Engineer: The target is Poly A polymerase head domain-containing protein.

Target sequence: MKIDLSKLNYSFKKKPVLVGGGAMEYYGLRKSGKDIDFVAHDDDVFELIKLYPHRVKDLFGDLGVCPHIFEIWRTICYFDYSYYKENAIEKDDYYIISLEKLLVMKALAMKKAKYLKDVHLITEHILSNQGLKYEEQRRLNKRILSQIENIVYIEKTD

Starting minibinder: MPRRRGRSLEEIRRLVTRVLDEADEEILEAYREYARKGSLRALRREVLRIAKEALREAFELLSE

Co-folded model of the target and the binder:
Amino acid sequence: MKIDLSKLNYSFKKKPVLVGGGAMEYYGLRKSGKDIDFVAHDDDVFELIKLYPHRVKDLFGDLGVCPHIFEIWRTICYFDYSYYKENAIEKDDYYIISLEKLLVMKALAMKKAKYLKDVHLITEHILSNQGLKYEEQRRLNKRILSQIENIVYIEKTD
Amino acid sequence: MPRRRGRSLEEIRRLVTRVLDEADEEILEAYREYARKGSLRALRREVLRIAKEALREAFELLSE
Repeated sequence: MKIDLSKLNYSFKKKPVLVGGGAMEYYGLRKSGKDIDFVAHDDDVFELIKLYPHRVKDLFGDLGVCPHIFEIWRTICYFDYSYYKENAIEKDDYYIISLEKLLVMKALAMKKAKYLKDVHLITEHILSNQGLKYEEQRRLNKRILSQIENIVYIEKTD
Repeated sequence: MPRRRGRSLEEIRRLVTRVLDEADEEILEAYREYARKGSLRALRREVLRIAKEALREAFELLSE
């Protein structure tokens, strides 16, 4: 699972955060679909919009630019780059969303049966680990619970 | 720290699955209400509330 960003013809100012099916594949939960989803910093998204003005997409107030197979989102469910970068796994050219935030993102998008299946796959993964690494998994679960309590709804006025 | 319940992993799986399935139905209803009433702001707040409560309950069960 190695994603080549060079097809965008753009150098990110801040590494984008891999989310969606690409992140599901990274965690070994399922194979990614055809689209590659990222959340990127506003500065990068607005530059990409200048490069690909015909590829702009608005999904329920979430603004994205979707050139080729990529979907580069400013926000997903009003959460922005800063939220999704927190606790993300750093790679050479991008971050990978943390498992707990992937779960939140999939839960917020459950209007599709595919995303409900993804929520169950993540939950199964967590359950499978508890039998072998109980104290480590218990600490992780408590951290996730604390982070859920601190989720801040980000409202865009523009 | 005392354990909350001495449930098996299979029972925890079943309870977590029920919590998540119920939240899915509530989120679908929120989208239907949005389609009727058109308040995107209200939709997003309600979806976040439902998801947070469901995930909170699920992770309490997973933390047993």

Analyst: Every structure and outcome here is a prediction about the interface, with no experiment behind it.

Engineer: The first round makes Arg44Leu/Leu62Gln, both in the binder's second helix. How does it fare?

Analyst: It ranks worse than the starting design, which remains the parent sequence. Neither version has a reliable placement on the target, so there are no contacts to explain the difference.

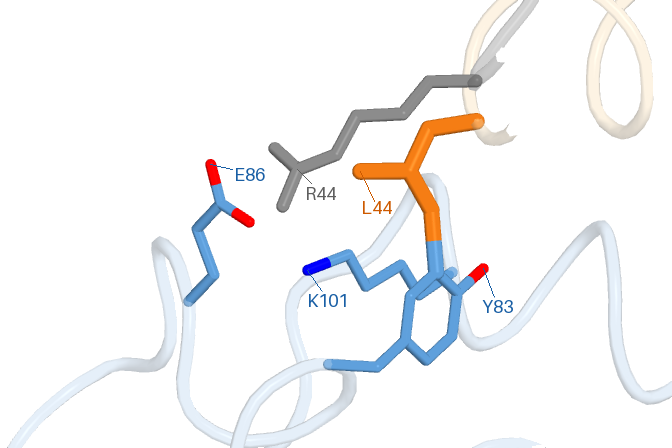
Arg44Leu near target Tyr83, Glu86 and Lys101, with the old binder laid onto the new pose, the old side chain gray, the new one orange and target residues blue. The close-ups each come from a single predicted structure, whose polar contacts are dashed; the text goes by what most predictions agree on, which may be fewer bonds.

Engineer: What about Arg13Met/Arg56His, one change in each helix?

Analyst: The calculation disfavors the pair, and the parent sequence stays. Two positive side chains give way to largely uncharged ones, but where the binder sits is still too uncertain to interpret.

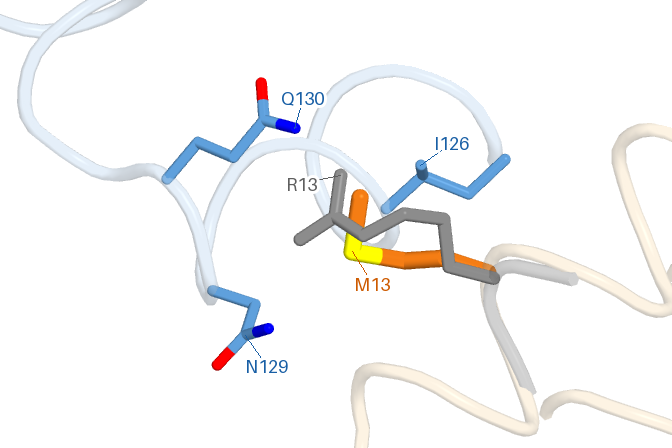
Arg13Met near target Ile126, Asn129 and Gln130, with the old binder superimposed on the new pose.

Engineer: And Asp24Gln, in the first helix?

Analyst: That ranks far better and becomes the parent sequence. The binder now has a credible position, with its Gln24 hydrogen bonding to the backbone of target Met110 and Lys111 and resting against Lys111 and Leu116. Glutamine is longer than aspartate, neutral, and able to donate hydrogen bonds, which probably suits this exposed stretch of backbone.

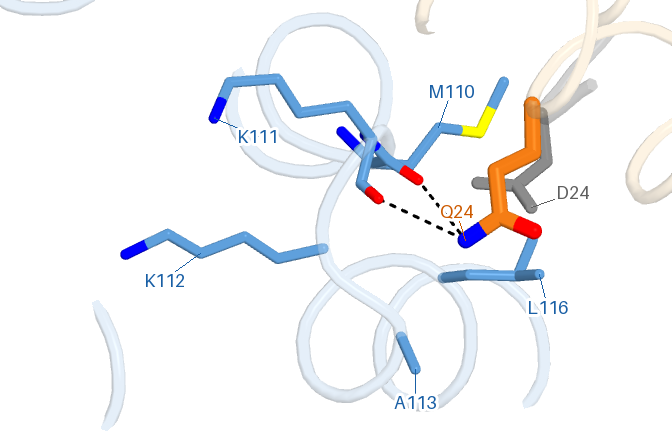
Asp24Gln beside target Met110, Lys111 and Leu116.

Engineer: How does Leu55Tyr do, in the second helix?

Analyst: It scores far below the parent sequence and is dropped. Binder Leu55 sits against a hydrophobic patch formed by target Leu103, Val104, Ala107 and Ile148. With tyrosine, the binder no longer docks convincingly. The patch likely has little room for a rigid ring and no good partner for a buried hydroxyl.

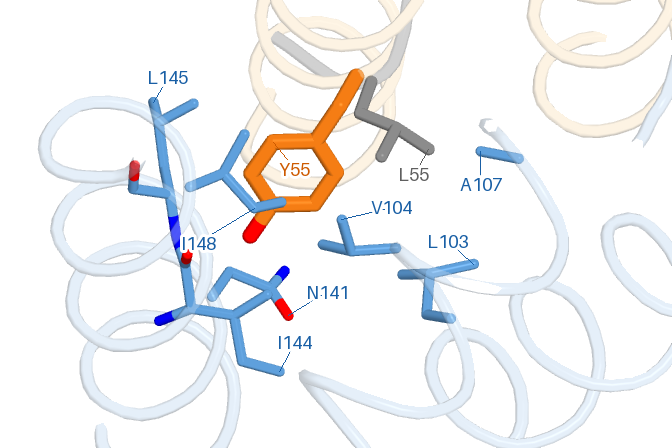
Leu55Tyr among target Leu103, Val104, Ala107 and Ile148, with the variant laid onto the earlier pose.

Engineer: Back in the first helix, what does Ile27Gln give?

Analyst: This change is favored by the calculation and carried forward. The isoleucine simply lies against target Met110 and Lys111. Glutamine still touches Lys111 and adds hydrogen bonds to the backbone of Ala107, Met110 and Lys111, suggesting again that this region suits an amide. Elsewhere, binder Leu48 meets target Ile151 and the backbone of binder Leu62 hydrogen bonds to target Gln130, while binder Phe59 leaves target Ile148.

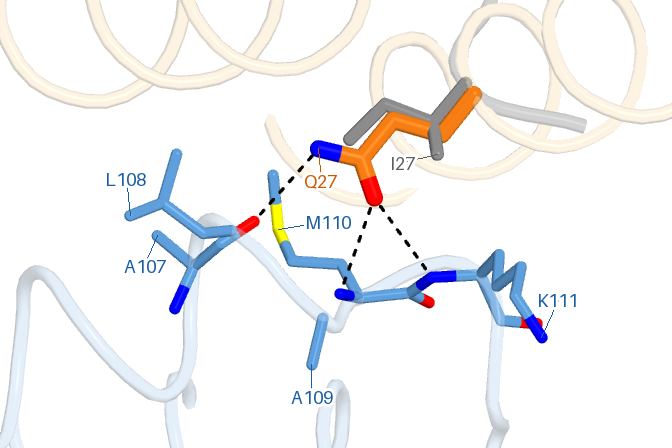
Ile27Gln beside target Ala107, Met110 and Lys111.

Engineer: What happens with Arg3Ser/Leu43Ala, in the opening loop and second helix?

Analyst: The pair ranks worse, so neither is kept. Binder position 3 has no lasting contact either way, while alanine at 43 gives up leucine's contact with target Phe60. Binder Gln27 also loses its hold on target Lys111, though it gains packing against Met110, and new polar links form to target Glu149 and Glu155. Uncovering Phe60 may be the cost, but the changes are not separated.

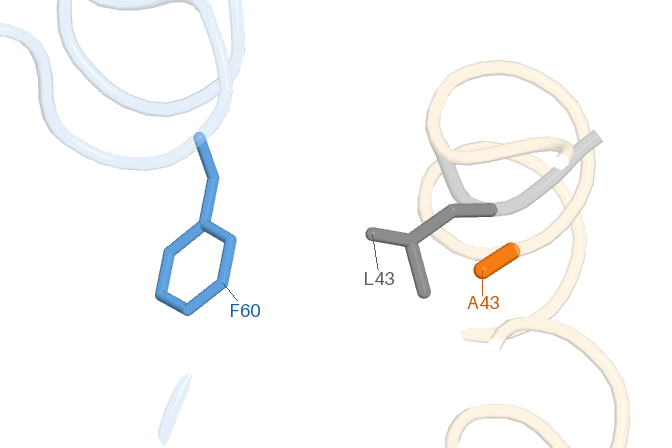
Leu43Ala next to target Phe60.

Engineer: And Gln24Asp/Leu28Gln, both in the first helix?

Analyst: The calculation strongly disfavors them. In the parent sequence, Gln24 bonds to the target backbone and Leu28 leans on target Lys111; the variant cannot be placed with confidence. Undoing the earlier gain at 24 is a likely cause, though making position 28 polar may contribute. Both are discarded.

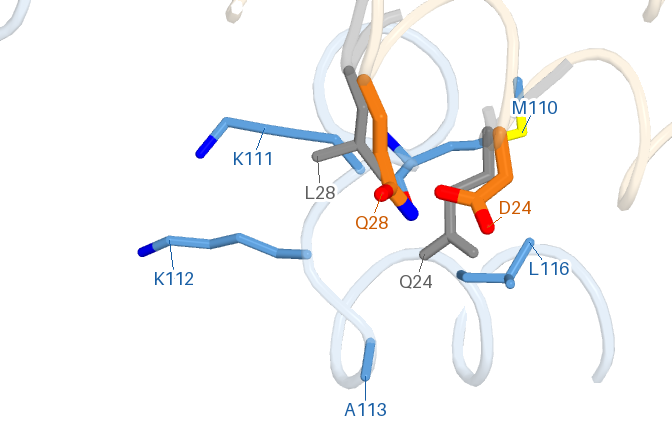
Gln24Asp/Leu28Gln near target Met110, Lys111 and Leu116.

Engineer: Further along that helix, how does Tyr31Ala compare?

Analyst: It scores below the parent sequence, which stands. Tyrosine touches both Phe60 and Lys111 on the target, whereas alanine reaches only Lys111. Binder Tyr34 also loses Phe60, and binder Leu62 loses target Thr123. Gains elsewhere, including a salt bridge from binder Arg45 to target Glu155, apparently do not make up for the missing ring.

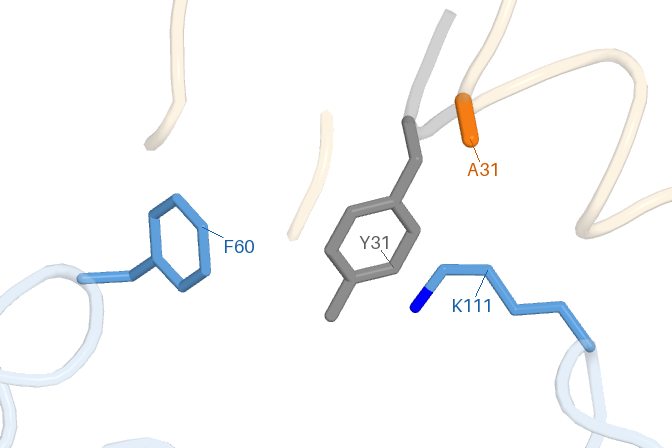
Tyr31Ala with target Phe60 and Lys111.

Engineer: What comes of Gln24Glu/Leu55Trp, one in each helix?

Analyst: This round ranks far worse and is set aside. No trustworthy pose remains. Glutamate has glutamine's length but cannot donate the same hydrogen bonds to the backbone of target Met110 and Lys111, and tryptophan may crowd the patch around target Val104 and Ala107. Either explanation fits the earlier rounds, and their shares are unknown.

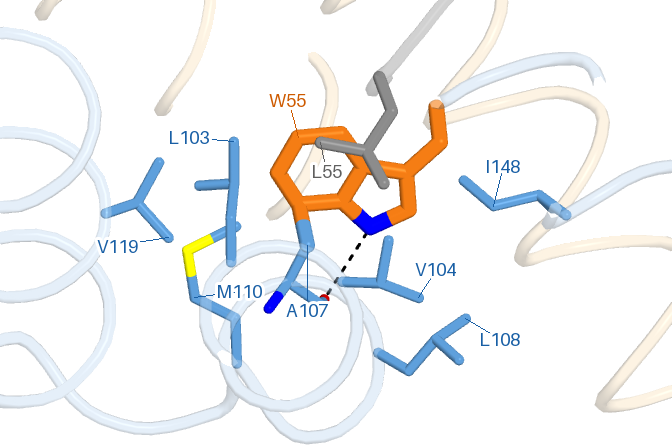
Leu55Trp among target Leu103, Val104, Ala107 and Ile148.

Engineer: What about Tyr31Trp, in the first helix?

Analyst: Tryptophan scores above tyrosine and joins the parent sequence. It contacts the same target residues, Phe60 and Lys111. Its broader ring plausibly covers the phenyl group and the lysine's carbon chain more fully, which also fits the alanine result. Farther away, binder Phe59 gains target Thr123, and the backbone bond from binder Leu62 to target Gln130 disappears.

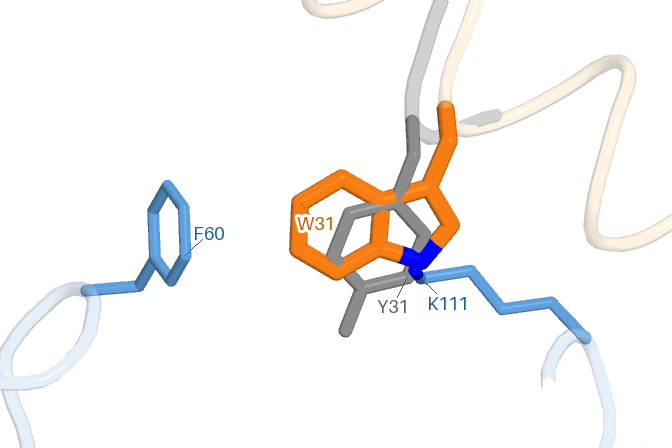
Tyr31Trp with target Phe60 and Lys111.

Engineer: And Leu48Ile, in the second helix?

Analyst: It ranks about level, so leucine stays. Isoleucine keeps target Leu108 but loses Tyr153, and binder Lys52 lets go of target Ile148 and Ile151. A hydrophobic side chain of the same size seems tolerated despite those losses.

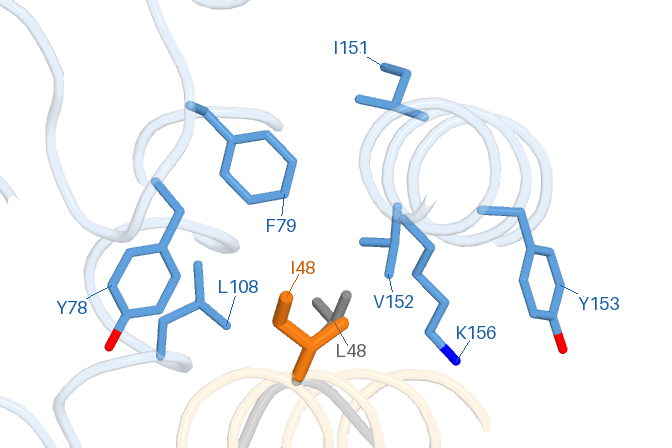
Leu48Ile near target Leu108, Ile151 and Tyr153.

Engineer: One turn back, how does Arg44Val fare?

Analyst: It is heavily disfavored by the calculation, and arginine is retained. Both side chains lie against target Tyr78 and Tyr153, so the contacts do not explain the drop. Valine's shorter reach, lack of charge or poorer fit in a helix could matter, but that is conjecture.

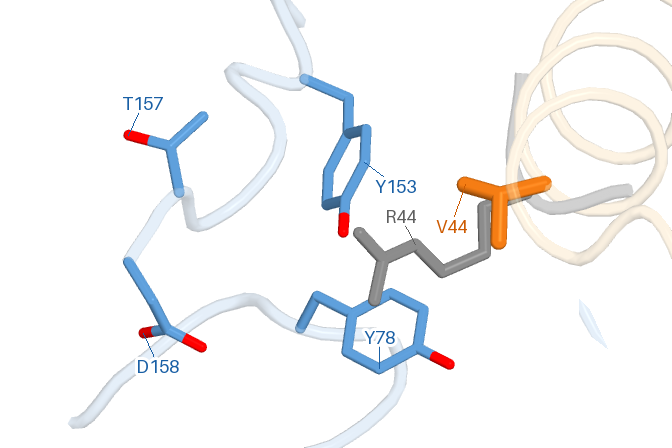
Arg44Val beside target Tyr78 and Tyr153.

Engineer: What does Ala51Met do in the same helix?

Analyst: It ranks worse and is not kept. Methionine touches target Ala107 and Leu108 just as alanine does. However, binder Ala23 loses target Met110 and binder Leu48 loses target Leu108, while binder Asp21 gains a hydrogen bond to target His120. The extra bulk may push closely fitted surfaces apart.

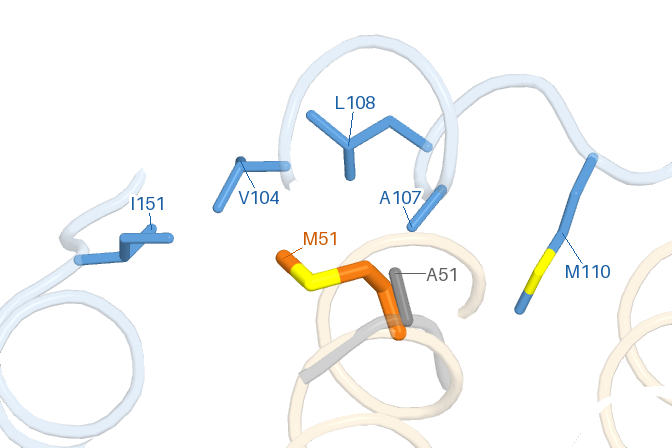
Ala51Met against target Ala107 and Leu108.

Engineer: And Leu48His/Leu62Ser, also in the second helix?

Analyst: Together they score far below the parent sequence, so both leucines stay. Histidine keeps target Leu108 and Tyr153, adds Cys77 and Phe79, and hydrogen bonds to the Cys77 backbone. Serine keeps target Leu127 but loses Thr123, and binder Lys52 and Phe59 switch some partners. Added contacts need not help: putting polar groups where leucines pack may cost more than it returns, though neither change is tested alone.

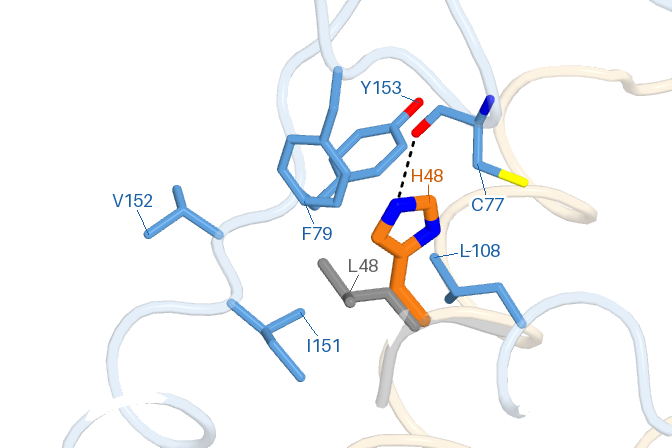
Leu48His among target Cys77, Phe79, Leu108 and Tyr153.

Engineer: How about Leu9Glu/Phe59Met, in the first and second helices?

Analyst: The calculation favors the pair, and both enter the parent sequence. Binder Leu9 only grazes target Leu127, and glutamate there makes no persistent contact. Methionine keeps phenylalanine's contacts with target Ile126, Asn141, Ile144 and Leu145 while giving up Leu103 and Thr123; binder Ala23 also loses target Met110. A flexible chain may settle more easily at 59, or glutamate may suit a mostly exposed site. The credit cannot be divided.

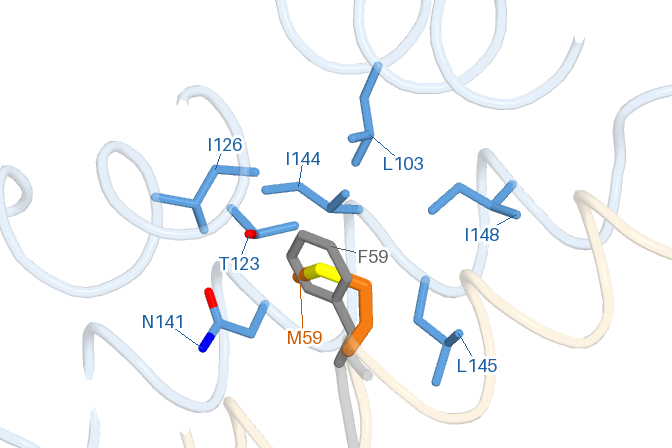
Phe59Met among target Ile126, Asn141, Ile144 and Leu145.

Engineer: What is the result for Arg18Glu/Leu48Ile, again one per helix?

Analyst: It is roughly a tie, leaving the parent sequence unchanged. Binder position 18 has no stable contact with either charge. Isoleucine at 48 holds target Leu108 and Tyr153 but loses Phe79, while binder Ala23 regains target Met110. This agrees with the earlier tolerance of isoleucine.

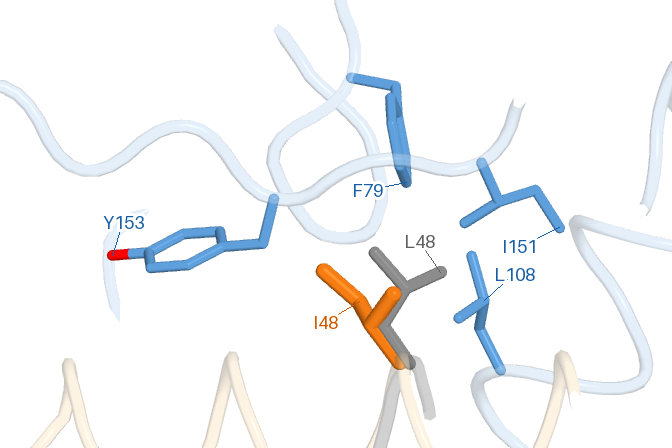
Leu48Ile near target Phe79, Leu108 and Tyr153.

Engineer: Which design is best overall?

Analyst: The one carrying Leu9Glu/Asp24Gln/Ile27Gln/Tyr31Trp/Phe59Met. It ranks far better than the start and has a confidently predicted interface.

Its sequence is: MPRRRGRSEEEIRRLVTRVLDEAQEEQLEAWREYARKGSLRALRREVLRIAKEALREAMELLSE

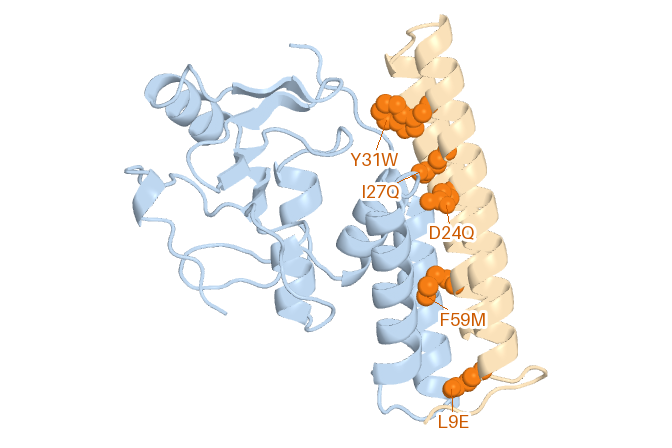
The whole final complex, with the target pale blue, the binder pale orange and side chains that differ from the start as orange spheres.

Engineer: What does this target want from a binder?

Analyst: On the binder's first helix, the predictions favor glutamines at 24 and 27, hydrogen bonding to the target backbone around Met110 and Lys111, and a large aromatic at 31 against target Phe60 and Lys111.

On the second helix, they favor hydrophobic side chains of matched size: leucine or isoleucine at 48 against target Leu108, a small alanine at 51, and leucine at 55 against target Leu103, Val104, Ala107 and Ile148. Binder Met59 and Leu62 extend that surface, though the evidence for each comes from paired changes. Arginine is much preferred to valine at 44, beside target Tyr78 and Tyr153. The model also has salt bridges from binder Arg13 to target Glu124, Arg41 and Arg45 to target Glu155, and Arg56 to target Glu149, none tested alone.

The predictions argue against aspartate at 24, tyrosine at 55, added bulk at 51 and removing the ring at 31. Paired changes also suggest avoiding glutamate at 24, tryptophan at 55, alanine at 43 and polar replacements for the leucines at 48 and 62.